How does a binder grip a surface where oily side chains sit among charged ones, beside a strand whose backbone offers hydrogen bonds? That is the problem posed by this site on a BrnT family toxin. Covering nonpolar surface is generally favorable, but any polar group that loses its water needs a new partner.

The binder is a nanobody of 122 residues, followed here through a ranked series of variants. Every structure and every effect on binding is computed rather than measured.

The target sequence: MDTPVDFEWDGGKAAANLAKHNVSFPFAAAVFLDPERVEFDASHDGDGEERRKAVGQIGPRLFTVVFTLRGDRVRLISARRSNRSEERRYGTC

The starting nanobody: EVQLVESGGGVVQPGGSLRLSCAASGFTISTHWMYWYRQAAGIERELIASISDNGLRAYVDSVKGRFTISRDNSENTMYLQMNSLRAEDTGLYYCASTSDYENPMTGTPDYWGQGTLVTVSS

Predicted starting complex, target first:
């Protein structure tokens, strides 16, 4: 399975995410290089687009990225270090 | 000594194309995260594109589908292909890099070029 070629983001959301979580979106895209990453549905009622989560490893740590697919691009919505519940999901899959 | 030197800027009409280059010395670009930023007058520098040491490419909304970041490891040079240029793309374009081999979580560059000017006018 190939990694998506390109990633994209809203500049305001990227700045807000960095301020809140200390994670940049360019860095967070590397979750998609983890072949053992776990992906699952994260859509909420009233969302205009289907949202997904990916939990994957970058270096020694796990990160959770919320994203959606836009054609052949991955749109990053939020990114942060994974919580313990998400880490457990990574270990059981 | 780390140096980043941008080139390829100029004056172009709307709808035109330019290709910017960022020649790096003092380190090997293939092992570093590399970035393009732009700065319009009176505005803070904005990250517009990045390329990881593994070749992952990411773009801000305003340039996606029009700009393509790439690199040539044999020339130790990064590029930004800019197509379908618009007046709002006018600005000073900087290449940037991290200061060492680590992939920083915040993605804050430590090394910067002096910039190359792109003017899009009719």

Numbering runs sequentially along each chain, with no antibody scheme. Each step makes replacements in the parent sequence, meaning the best nanobody so far.

Would you expect L56I with Y59M to help the nanobody engage the target? No, the pair is predicted to hinder it, and neither is kept. In the binder's CDR2 loop, isoleucine 56 meets the same target residues as leucine: F7, A29, A30 and L33. Methionine 59 preserves the backbone hydrogen bonds to target F7 and W9 but loses tyrosine's contact with target D6. Either replacement could be responsible.

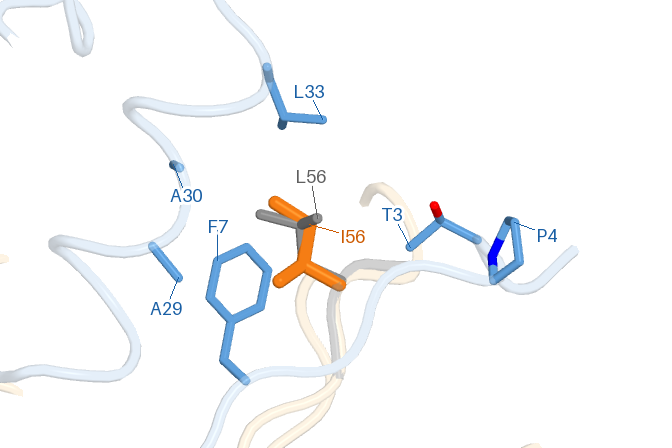
L56I beside target F7, A29, A30 and L33, with the old side chain gray, the new one orange and target residues blue. Here and below, any dashes link polar atoms that lie close in one sampled model; the text follows the consensus of the predictions, so the two can differ.

How do A58L and P104I alter recognition of the target? Predicted recognition improves greatly, and this variant becomes the parent sequence. In CDR2, alanine 58 touches target F7 and W9, while leucine also reaches P26 and A29. In CDR3, proline 104 only grazes target F27, whereas isoleucine rests against it and makes a backbone hydrogen bond to target S24. Binder Y101 also gains contacts with target I58, P60 and R61. Fuller packing or release from proline's backbone constraints may explain the gain, but this step cannot separate them.

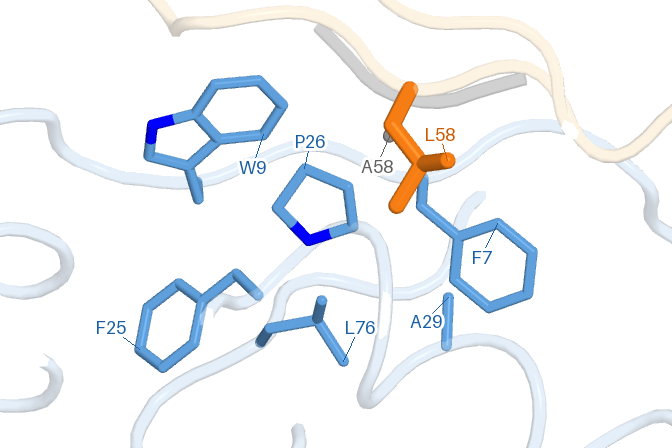
A58L among target F7, W9, P26 and A29.

What do Y101I and G107N, both in CDR3, do to binding strength? Predicted strength stays about the same, so the parent sequence stands. Isoleucine 101 still touches target F27 but gives up tyrosine's contacts with I58, P60 and R61, including a hydrogen bond to the I58 backbone. Asparagine 107 settles against target S24, which glycine hardly reaches, and may offset that loss.

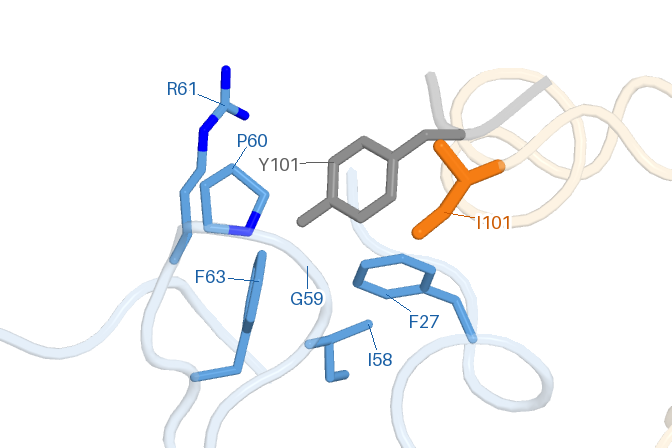
Y101I near target F27, I58, P60 and R61.

Should Y101T on its own help engagement? No, it is expected to hinder engagement severely and is dropped. Tyrosine spans target F27, I58, P60 and R61, while threonine, probably too short, makes no lasting contact. The neighboring salt bridge from binder E102 to target R61 also disappears.

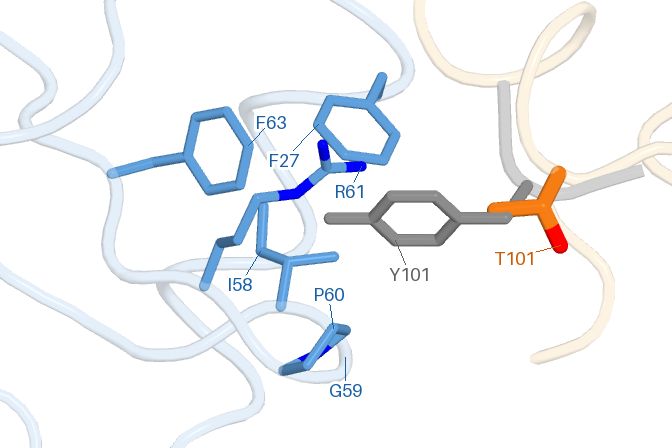
Y101T with target F27, I58, P60 and R61.

How does Y101H change recognition? Modelled recognition becomes much worse, and tyrosine stays. Histidine is aromatic, yet it holds none of tyrosine's contacts steadily. A ring alone seems insufficient, perhaps because this one is smaller and more polar.

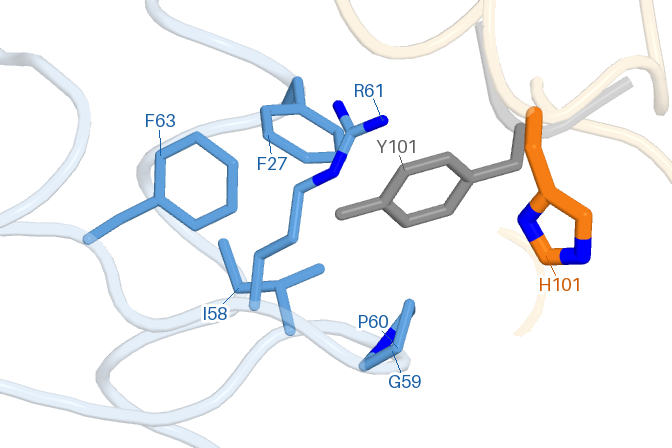
Y101H alongside target F27, I58, P60 and R61.

What is the impact of M105D, in CDR3, on binding strength? Predicted strength falls sharply, and the replacement is discarded. Methionine lies against target F27 and F63 while its backbone hydrogen-bonds to target S24. The aspartate variant cannot be placed reliably, so its contacts are unknown. A plausible cause is the cost of burying a charge beside those aromatic rings.

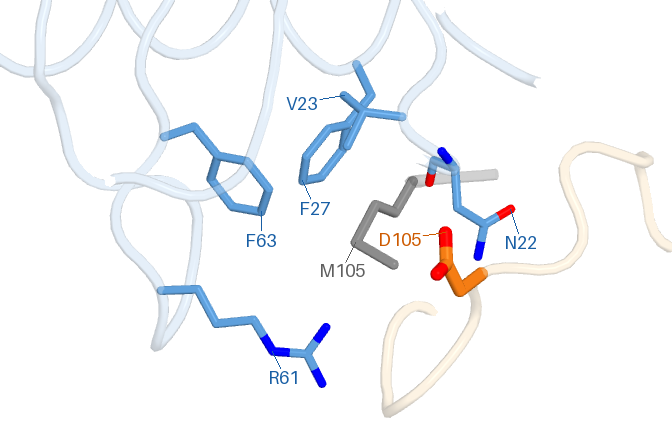
M105D, laid onto the parent's pose, near target V23, F27, R61 and F63.

Would L56I, Y101F and E102S together help the nanobody engage? No, they should hinder it greatly, and none is retained. Phenylalanine lacks tyrosine's hydrogen-bonding hydroxyl, serine cannot reproduce glutamate's salt bridge to target R61, and isoleucine reshapes the side chain facing target F7 and L33. The modelled complex is too uncertain to show which matters most.

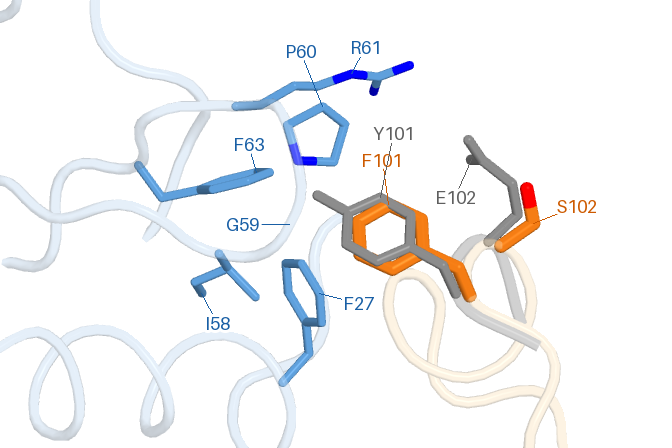
Y101F and E102S beside target F27, I58, P60 and R61.

How does L56I alone affect recognition? Predicted recognition worsens, so leucine remains. Isoleucine keeps contact with target F7, A29 and L33 but loses A30. The two isomers are similarly oily, which suggests that shape matters: isoleucine branches closer to the backbone and may fit less well against this target helix.

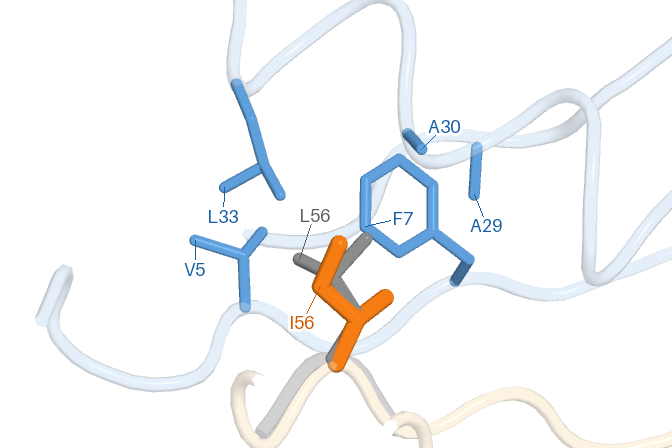
L56I among target V5, F7, A29, A30 and L33.

What happens to binding strength with M105T? It is predicted to drop steeply, leaving the parent sequence in place. Threonine preserves the backbone hydrogen bonds to target S24 and the contact with F27, but misses F63. Binder Y101 also loses touch with target R61. A short, partly polar side chain seems a poor match for this aromatic patch.

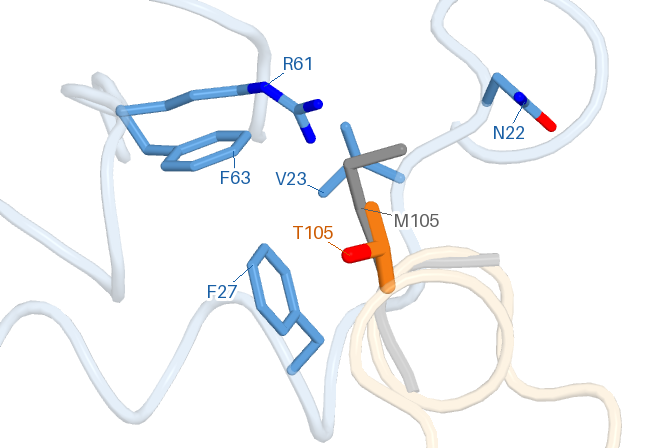
M105T near target V23, F27, R61 and F63.

Would you expect L56I, Y59F and Y101S to aid engagement? No, computed engagement is far poorer, and the set is dropped. No dependable binding arrangement emerges. L56I is already unfavorable alone, and serine 101 removes the ring that reaches target I58, P60 and R61. Position 59 bonds to the target through its backbone, which phenylalanine could in principle still do, but its effect is not isolated.

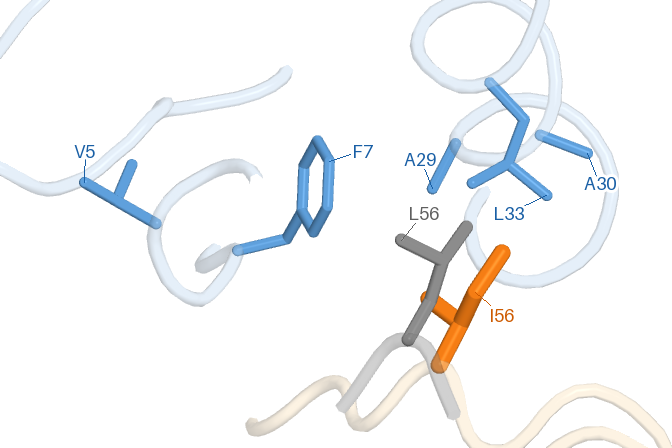
L56I with target F7, A29, A30 and L33.

How does M105V alter recognition? Recognition worsens in the prediction, and methionine stays. Valine keeps the backbone bonds to target S24 and touches V23 and F27, but loses F63. The penalty is smaller than with the similarly shaped threonine, suggesting that both nonpolar character and reach count here.

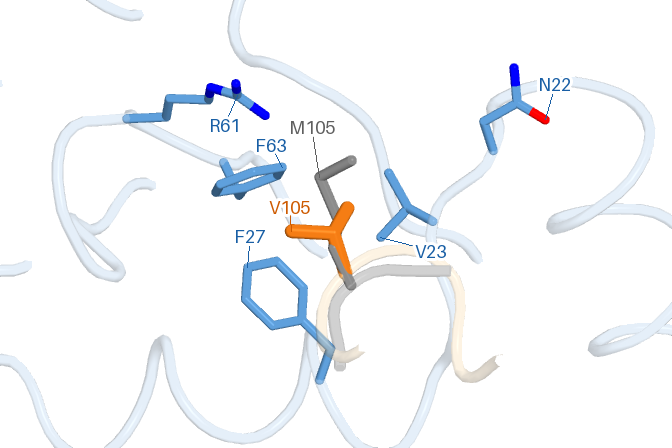
M105V beside target V23, F27 and F63.

What do the CDR2 replacements N54W and L56D do to binding strength? Expected strength decreases greatly, and neither is carried forward. Asparagine 54 leans on target L33, while tryptophan finds no stable partner. Aspartate 56 merely brushes that same residue, giving up leucine's hold on target F7, A29 and A30. A charge probably suits this oily patch badly, though tryptophan's bulk may contribute.

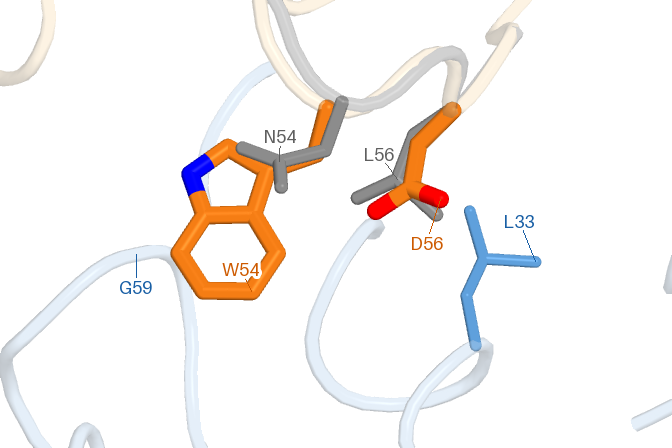
L56D and N54W near target L33 and G59, with the old binder laid onto the new pose.

Should R57Q, M105N and T106V help the binder engage? No, they are predicted to hinder it severely, so the parent sequence holds. In the parent, R57 bonds to the backbone of target F7, M105 meets target F27 and F63, and T106 touches target N22. The variant's placement is too doubtful for comparison. A polar residue at 105 fits the earlier losses, but cannot take all the blame.

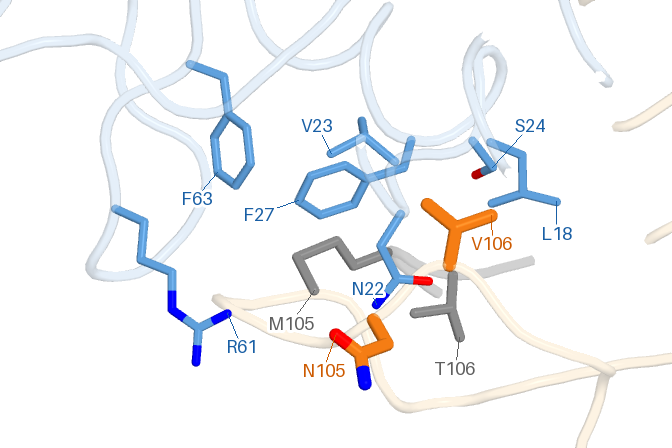
M105N and T106V, laid onto the parent's pose, near target N22, S24, F27 and F63.

How does M105L change recognition? Predicted recognition improves, and the replacement joins the parent sequence. Leucine keeps methionine's contacts with target F27 and F63 and its backbone bonds to S24, while adding V23. It appears to combine the benefit of a branched nonpolar side chain with the reach that valine lacks.

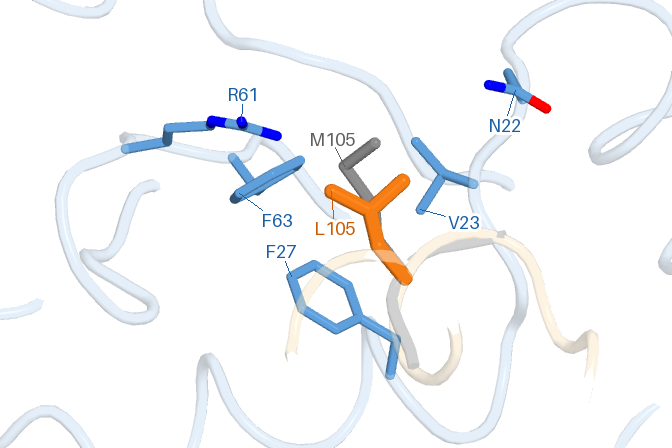
M105L among target V23, F27 and F63.

What is the effect of Y59N, E102P and G107R on binding strength? Computed strength falls a long way, and all are discarded. The variant has no trustworthy placement, so explanations are tentative. Proline removes the salt bridge to target R61 and constrains CDR3, while arginine adds bulk where glycine skims target S24. Asparagine 59 might also disturb the backbone pairing with target F7 and W9.

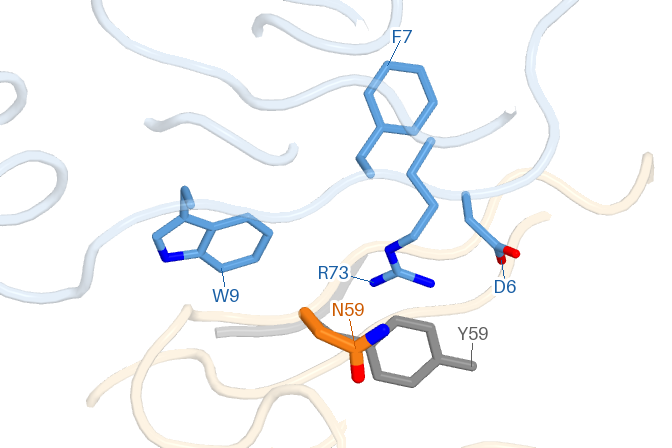
Y59N beside target D6, F7, W9 and R73.

Would you expect W33Y, L58G and I104L to help engagement? Yes, together they are predicted to help, and all are kept. In CDR1, tyrosine 33 only grazes target P26, F27 and A30, where tryptophan sits firmly. Glycine 58 gives up nearly all of leucine's packing, and binder L47 loses target W9. Leucine 104, like isoleucine, touches target F27 and bonds to S24 through its backbone. These contacts do not explain the improvement.

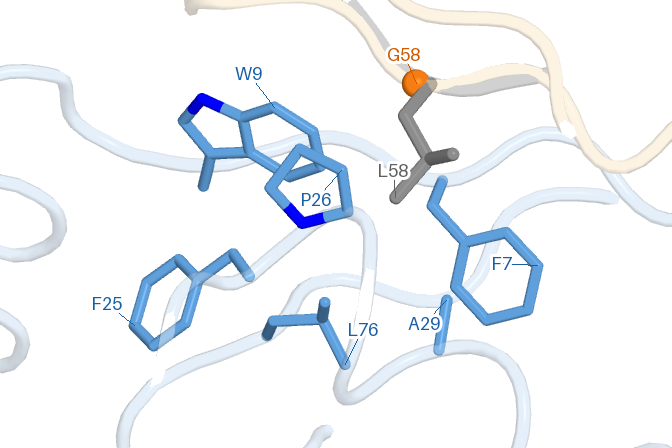
L58G near target F7, W9, P26 and A29.

That variant is the best of the series, with predicted binding far better than the start. Its net replacements are W33Y, A58G, P104L and M105L.

The final sequence: EVQLVESGGGVVQPGGSLRLSCAASGFTISTHYMYWYRQAAGIERELIASISDNGLRGYVDSVKGRFTISRDNSENTMYLQMNSLRAEDTGLYYCASTSDYENLLTGTPDYWGQGTLVTVSS

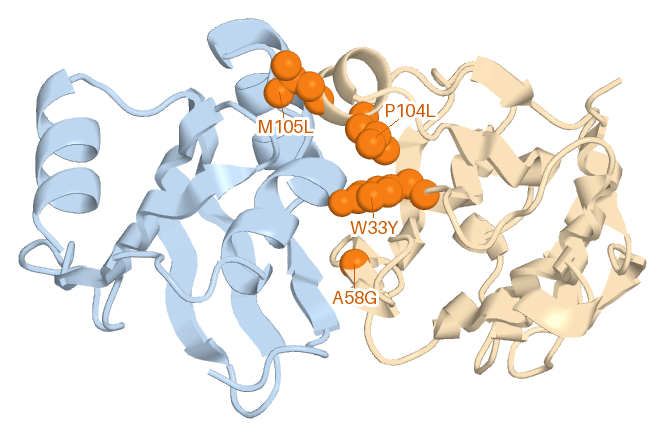
The whole final complex, with the target pale blue, the binder pale orange and side chains that differ from the start as orange spheres.

What, then, does this target want from a binder? The favored models pair the backbone of binder R57, Y59 and D61 with target F7 and W9. Salt bridges link binder R57, D61, K64 and E102 to target D6, R75, E8 and R61, respectively, though none is tested alone.

Among side chains, the predictions favor leucine at binder 56, against target F7, A29 and L33, and leucine at 105, long enough to reach target F63. They favor tyrosine at 101, although isoleucine is tolerated alongside G107N. The leading designs have leucine or isoleucine instead of proline at 104, always introduced with other replacements, and they do not require a large residue at 58. The predictions argue against isoleucine at 56, and probably a charge there, against threonine or histidine at 101, and against short, polar or charged side chains at 105.